# Designing a minibinder against a sigma-70 factor

A tyrosine stands out on the helical surface studied here, beside a hydrophobic patch bordered by acidic side chains. The target is an Actinomycetes DNA-directed RNA polymerase sigma-70 factor, possibly just one domain of it.

Target sequence: MDPDEDLLARAAREPAAFEPLVDRHSAALHGYLVRRAPTAADDLLSEVWLQAYANRHTYDSSRGPARGWLFGVARNVLARHWQAAARAADGPQPPSDTQVGDPWQAVDRRLDAAAVGPELRNGLAGLPEVERELLLLVAWEQLTPTEAAAVVGIPAGTARSRLHRARARLRDGLSDTALTHLTGDFA

The starting minibinder has 66 residues and meets the target with two helices.

Starting sequence: MDDEMIKRFEKRVRKYLEERKENNEDEGEGDEDNKEEIKVLKRIIPRILKFLKKRRKKKKKEEEEE

Computed backbone of the complex, before any changes:
Amino acid sequence: MDPDEDLLARAAREPAAFEPLVDRHSAALHGYLVRRAPTAADDLLSEVWLQAYANRHTYDSSRGPARGWLFGVARNVLARHWQAAARAADGPQPPSDTQVGDPWQAVDRRLDAAAVGPELRNGLAGLPEVERELLLLVAWEQLTPTEAAAVVGIPAGTARSRLHRARARLRDGLSDTALTHLTGDFA
Amino acid sequence: MDDEMIKRFEKRVRKYLEERKENNEDEGEGDEDNKEEIKVLKRIIPRILKFLKKRRKKKKKEEEEE
Repeated sequence: MDPDEDLLARAAREPAAFEPLVDRHSAALHGYLVRRAPTAADDLLSEVWLQAYANRHTYDSSRGPARGWLFGVARNVLARHWQAAARAADGPQPPSDTQVGDPWQAVDRRLDAAAVGPELRNGLAGLPEVERELLLLVAWEQLTPTEAAAVVGIPAGTARSRLHRARARLRDGLSDTALTHLTGDFA
Repeated sequence: MDDEMIKRFEKRVRKYLEERKENNEDEGEGDEDNKEEIKVLKRIIPRILKFLKKRRKKKKKEEEEE
């Protein structure tokens, strides 16, 4: 079984090398999409693979692992999805409690459905957005800090520092029960 | 449902190829690359569909067991 980094690097000259990545990564990418845009996730998965294929020449293994790059493509697809939804909502505004095009709405609903979800949602909402995103990439998507850093486009050391800070803030503000929903990393 | 997803994917592929052609003024050299890309994209779509069908079948089973 060839490493993902080798397949992705070869796909620039050998397009068929891209195909095994689809089998290996669709489940993880789809889960990420479902947790952020559940009604669009199936269509967004196909868009992720088209964009990953279209941009395969931009992968640089010195800047991060292939899995981080693939999730970065998915993040960009989600960002474009929510930007398009926000532009479609620029007509007459509905009441202020309507959050059309909010990229965090599905995350918040998922947190609220958990037994301690509102406490956890409030704690996460208190974090800077990049820290919240890094934390969920690690906790829910099972990315390493290095992979999560590649997704958001920051150095791995910066990502580790921000994750450490985010975890410390949550430990200070959440019950032990709420912390177990995020990961054992809070030990 | 799969037929509609395939049509949407093919529309996105066509749009991608048109946009790449518009950004690339060297049209003659892109024709062979487009054919190879279409072949790979046509092999990718059944892999995506197989994954999604498997997920829908699993989800349907879980709903029936409840």

All structures and binding outcomes here are computed, and none has been tested experimentally. Each trial alters the best design so far, called the template. Substitutions are always in the binder.

## Trial 1

Problem: Lys7 makes no steady target contact, while Phe51 rests against target Ser26, Ala27, His30 and Leu45. Should Lys7Arg+Phe51Tyr bind worse than the template?

Solution: No, predicted binding is about the same, and the template stays. Tyr51 keeps those neighbors and adds a hydrogen bond to target His30, while Arg7 stays off the interface.

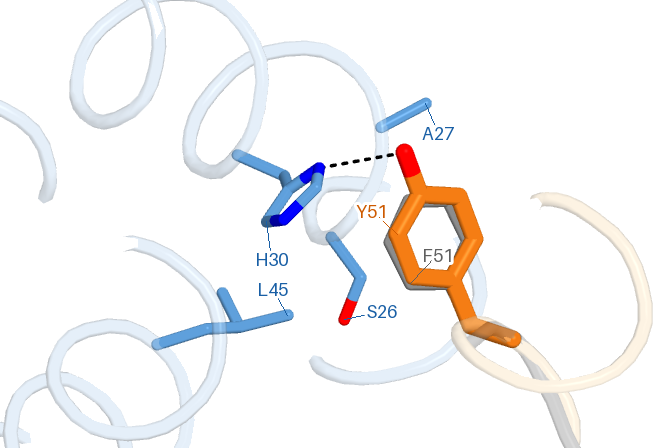
Phe51Tyr beside target Ser26, Ala27, His30 and Leu45, with the old side chain gray, the new one orange and target residues blue. These views use one predicted model apiece and draw its polar contacts as dashes; the description keeps to bonds found in a majority of the models.

## Trial 2

Problem: On the first helix, Arg8 and Arg12 form salt bridges with target Asp43 and Glu47, respectively, and Arg12 hydrogen-bonds to target Ser46. Arg8Gln+Arg12His: keep or toss?

Solution: Toss; predicted binding worsens. Gln8 only grazes target Asp43, and His12 leans against it. Neither supplies arginine's reliable positive charge, which this acidic edge probably favors.

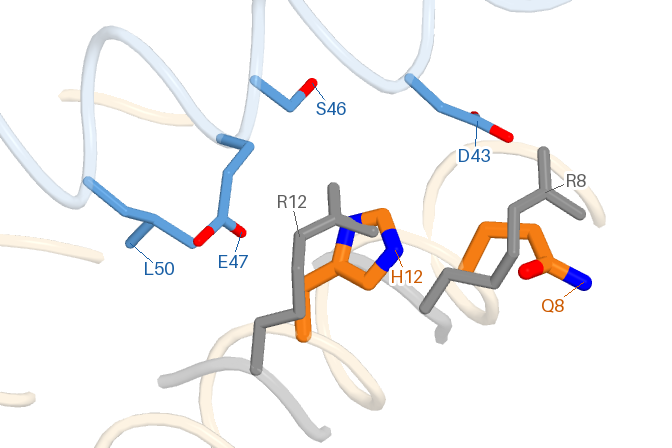
Arg8Gln+Arg12His beside target Asp43, Ser46, Glu47 and Leu50.

## Trial 3

Problem: On the second helix, Glu36 touches target Pro15, while Glu37 lies against target Tyr53 and pairs with target Arg56. Is Glu36Asp+Glu37Leu an improvement?

Solution: No, it is a predicted step backward. Asp36 has no steady contact, and Leu37 still meets the tyrosine but cannot form the salt bridge. Either loss could contribute.

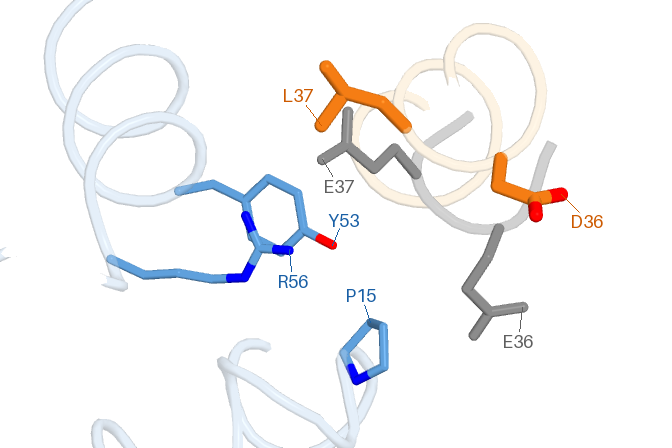
Glu36Asp+Glu37Leu beside target Pro15, Tyr53 and Arg56.

## Trial 4

Problem: Arg12 engages target Ser46 and Glu47, and the binder's own Arg56 pairs with target Asp42. Does Arg12Leu+Arg56Lys at least match the template?

Solution: No, it is expected to fall short. Leu12 touches target Glu47 without polar bonds, and Lys56 hardly reaches target Asp42. The lost salt bridges are a plausible cause.

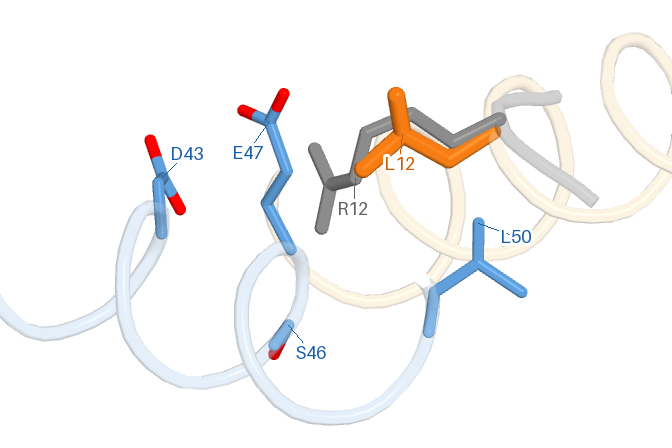
Arg12Leu beside target Asp43, Ser46, Glu47 and Leu50.

## Trial 5

Problem: Lys60, late in the second helix, has no steady target contact. Would you keep Lys60Leu or drop it?

Solution: Either way; predicted binding hardly shifts, and the template stays. Leu60 also finds no partner. Binder Arg56 loses its salt bridge to target Asp42, suggesting that this pair is dispensable.

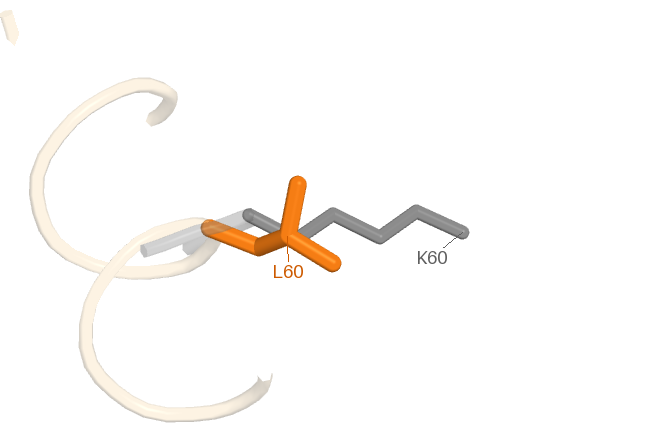
Lys60Leu, with no target residue close enough to draw.

## Trial 6

Problem: Tyr16 covers target Leu50 and Ala54, while Val40 sits against target Pro15 and Tyr53. Should Tyr16Val+Val40Ile bind worse than the template?

Solution: Yes, the model puts it below the template. Ile40 keeps both neighbors, but Val16 no longer reaches target Ala54, and binder Arg12 loses its hydrogen bond. Removing the broad ring may matter, though neither substitution is tested alone.

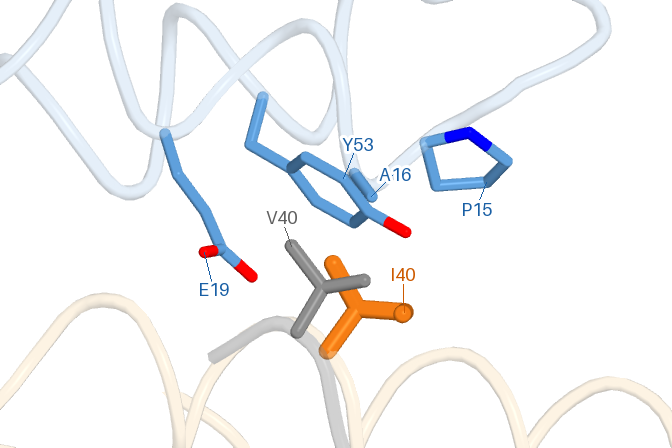
Val40Ile beside target Pro15, Ala16, Glu19 and Tyr53.

## Trial 7

Problem: Asp3, early in the first helix, has no steady partner on the target. Asp3Glu: keep or toss?

Solution: Either; predicted binding is essentially unaffected, and the template stays. Glu3 retains the charge and likewise sits off the interface.

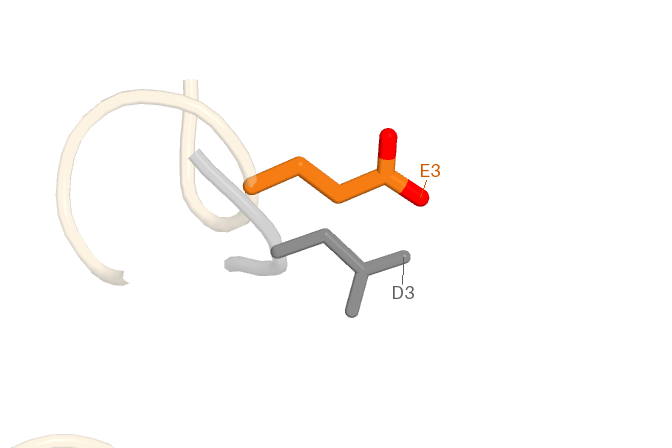
Asp3Glu, with no target residue close enough to draw.

## Trial 8

Problem: Tyr16 meets target Leu50 and Ala54, and Val40 meets target Pro15 and Tyr53. Is Tyr16His+Val40Phe an improvement?

Solution: No, predicted binding declines. Both positions keep their partners, and Phe40 adds target Phe18 and Glu19. However, binder Ile44 and Arg47 lose packing, so the bulky ring may be crowding its neighbors. Replacing Tyr16 could also contribute.

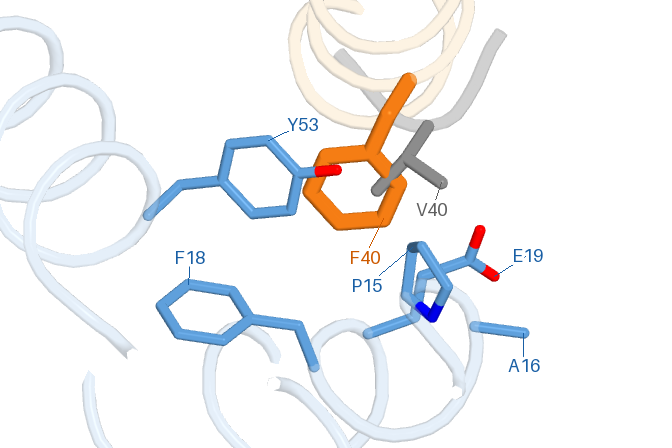
Val40Phe beside target Pro15, Phe18, Glu19 and Tyr53.

## Trial 9

Problem: Leu41 nestles against target Leu50 and Tyr53, and Phe51 against target Ser26, Ala27, His30 and Leu45. Does Leu41Ser+Phe51Leu clear the bar set by the template?

Solution: No, it is predicted to fall far short. The model cannot place this binder reliably, so its contacts are unknown. Small, polar serine plausibly suits the hydrophobic patch poorly.

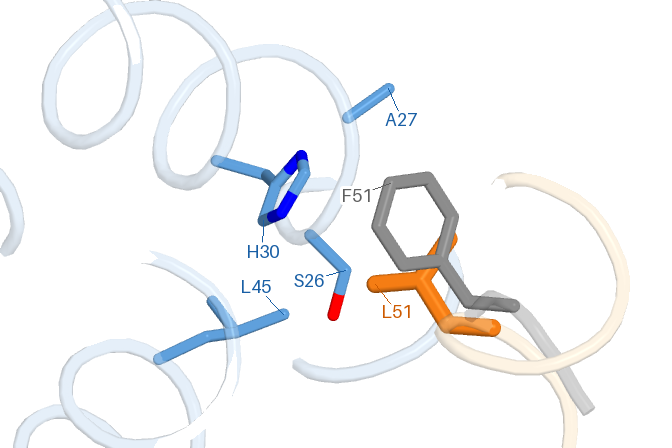
Phe51Leu, laid onto the template's pose, beside target Ser26, Ala27, His30 and Leu45.

## Trial 10

Problem: Asp3 lies off the interface, while Phe51 contacts target Ser26, Ala27, His30 and Leu45. Would you keep Asp3Glu+Phe51Tyr or drop it?

Solution: Keep it; predicted binding improves, and this becomes the template. Glu3 makes no steady contact, Tyr51 hydrogen-bonds to target His30, and binder Ile48 gains target Leu45. Trial 1 shows the same gains without benefit, and Asp3Glu alone is neutral, so the contacts do not fully explain the result.

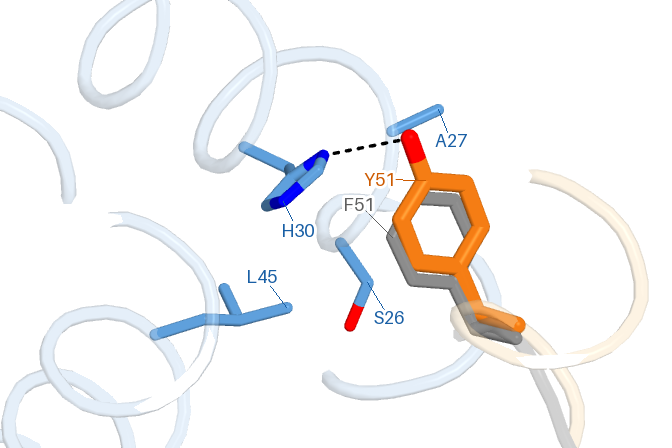
Phe51Tyr beside target Ser26, Ala27, His30 and Leu45.

## Trial 11

Problem: Glu37 and Leu41 both touch target Tyr53, and Glu37 pairs with target Arg56. Should Glu37Gln+Leu41Phe bind worse than the template?

Solution: Yes, far worse by prediction. Neutral Gln37 loses both partners, while Phe41 touches target Leu50 and Tyr53. The missing charge, an awkwardly fitting ring or both may be responsible.

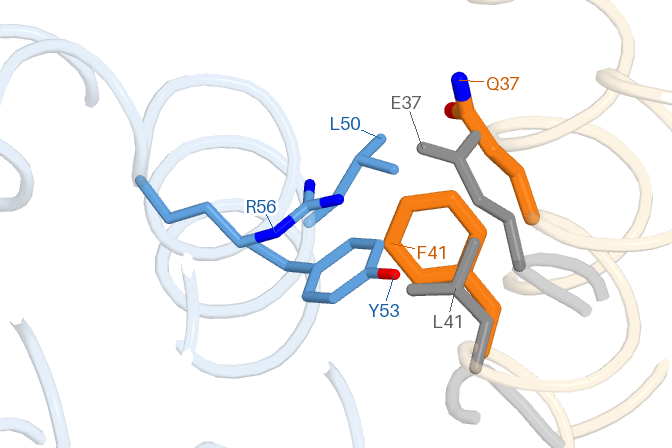
Glu37Gln+Leu41Phe beside target Leu50, Tyr53 and Arg56.

## Trial 12

Problem: Met5 lies against target Asp42, while Glu37 engages target Tyr53 and Arg56. Met5Gln+Glu37Asp: keep or toss?

Solution: Toss; modeled binding worsens. Asp37 keeps the salt bridge and hydrogen-bonds to the tyrosine, but Gln5 only brushes target Asp42 and Asp43. Lost methionine packing or a shift to accommodate the shorter acid could explain it.

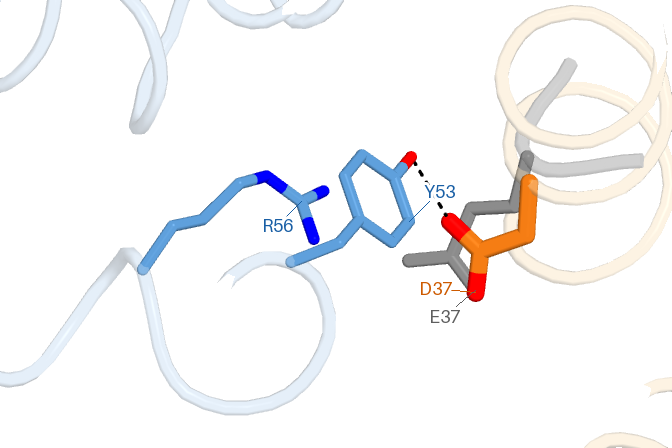
Glu37Asp beside target Tyr53 and Arg56.

## Trial 13

Problem: Met1 and Glu66, the binder's two ends, make no steady target contact. Is Met1Ser+Glu66Gln an improvement?

Solution: Yes, it is a predicted improvement and becomes the template. Neither new residue engages the target. Binder Arg55 now touches target His30, but the contacts offer no direct explanation.

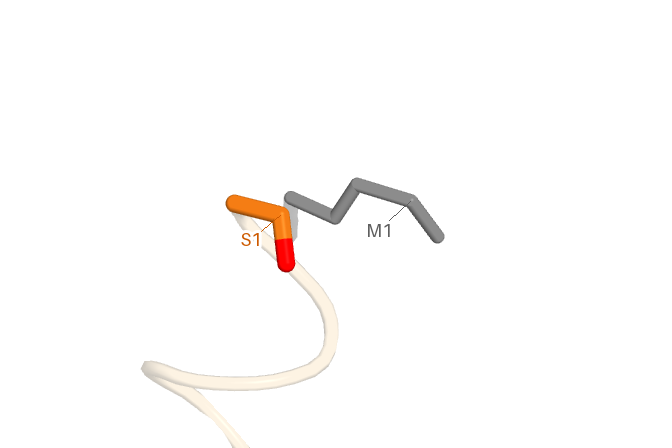
Met1Ser, with no target residue close enough to draw.

## Trial 14

Problem: Binder Arg8 and Arg56 form salt bridges with target Asp43 and Asp42, respectively. Is Arg8Ser+Arg56His at least as good as the template?

Solution: No, its computed binding falls short. Neither shorter side chain holds a target contact. Withdrawing positive charge from this acidic edge is the likely cost.

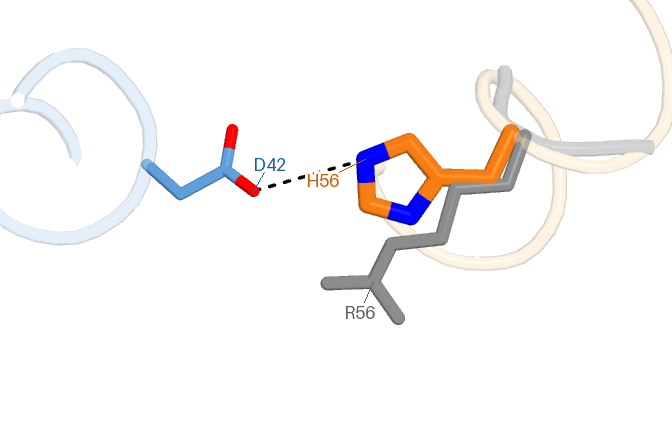
Arg56His beside target Asp42.

## Trial 15

Problem: Met5 touches target Asp42, while Arg47 lies across target Val22 and pairs with target Glu19 and Asp23. Would you keep Met5Tyr+Arg47Asn or drop it?

Solution: Drop it; predicted binding suffers. Tyr5 hydrogen-bonds to target Ser46 and the backbone of target Asp42, but Asn47 retains only the valine contact. The lost salt bridges probably outweigh any gain.

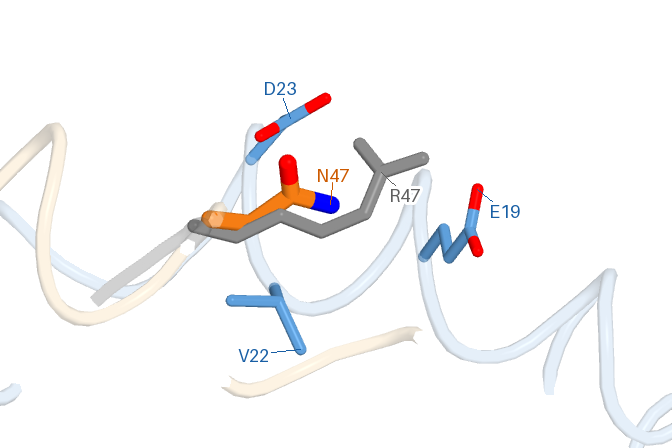
Arg47Asn beside target Glu19, Val22 and Asp23.

## Trial 16

Problem: Ile44 touches target Phe18 and Val22, and Tyr51 meets target Ser26, Ala27, His30 and Leu45. Should Ile44Leu+Tyr51Leu bind worse than the template?

Solution: No, it is expected to bind about as well, and the template stays. Leu44 retains target Phe18, while Leu51 keeps only target Ser26 and Ala27. Hydrophobic bulk may suffice here, which points toward Leu41Ser as the main liability in trial 9.

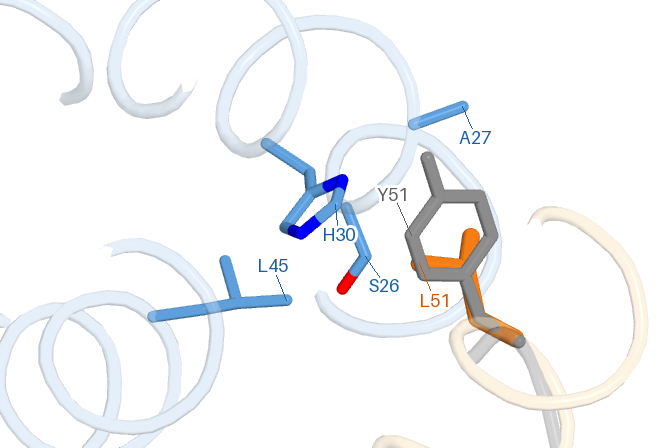
Tyr51Leu beside target Ser26, Ala27, His30 and Leu45.

## Trial 17

Problem: Leu41 rests on target Tyr53, and binder Arg56 pairs with target Asp42. Leu41Ile+Arg56Lys: keep or toss?

Solution: Toss; predicted binding worsens sharply. Ile41 still touches the tyrosine, Lys56 loses the salt bridge, and binder Arg12 loses its hydrogen bond to target Ser46. Arg56Lys accompanies a smaller decline in trial 4, so isoleucine's branching near the backbone may be the greater problem.

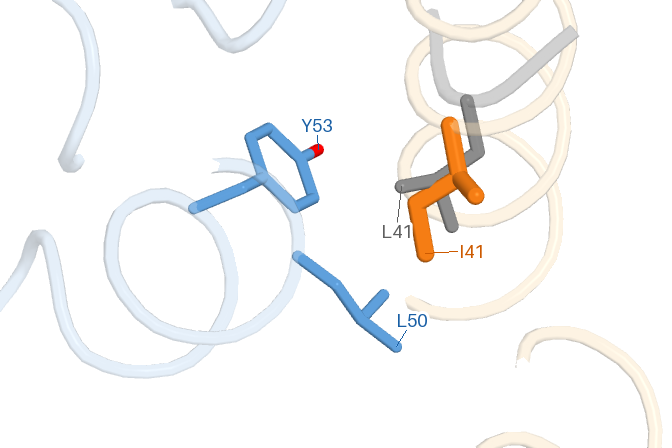
Leu41Ile beside target Leu50 and Tyr53.

## Trial 18

Problem: Arg55, on the second helix, leans against target His30. Is Arg55Tyr an improvement?

Solution: Yes, predicted binding improves, and this becomes the template. Tyr55 meets the same histidine, perhaps fitting better as ring against ring. The first helix's contacts also shift: Met5 gains target Asp43 and Ser46, and Arg12 replaces Tyr16 against target Leu50.

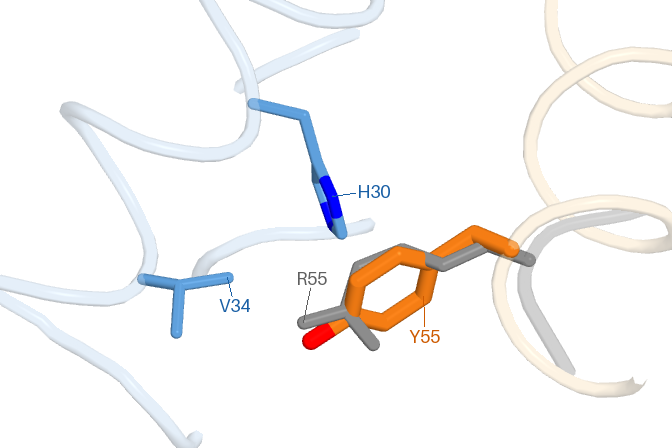
Arg55Tyr beside target His30 and Val34.

## What this target wants

The best design carries Met1Ser+Asp3Glu+Phe51Tyr+Arg55Tyr+Glu66Gln. It is predicted to bind far better than the start, with a confidently modeled interface.

Final sequence: SDEEMIKRFEKRVRKYLEERKENNEDEGEGDEDNKEEIKVLKRIIPRILKYLKKYRKKKKKEEEEQ

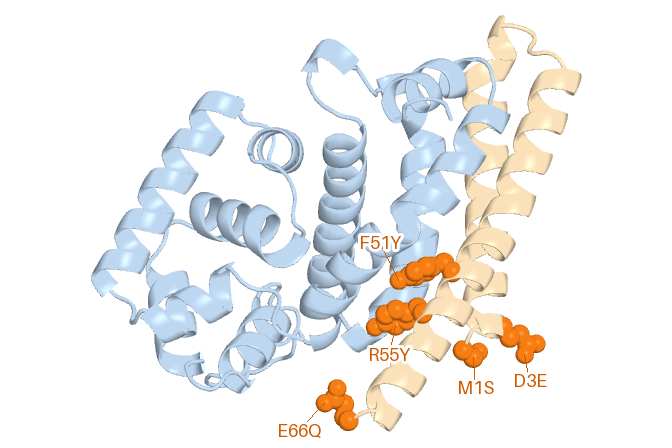
The final complex, with the target pale blue, the binder pale orange and side chains that differ from the start as orange spheres.

The predictions favor leucine at binder position 41 against target Tyr53, with Glu37 alongside reaching target Arg56. Every large decline involves replacing Leu41, though always with a second substitution. They also favor arginines facing the acidic borders: binder Arg8 and Arg12 at target Asp43 and Glu47, Arg47 at target Glu19 and Asp23 and, less certainly, binder Arg56 at target Asp42.

Near target His30, the models prefer tyrosine to arginine at binder position 55, while position 51 appears to accept either an aromatic ring or leucine. Binder Met5, Tyr16 and Val40 are best retained, although the evidence comes only from paired substitutions. The predictions argue against reshaping Leu41, neutralizing the salt-bridging side chains or assuming that extra contacts make a better binder.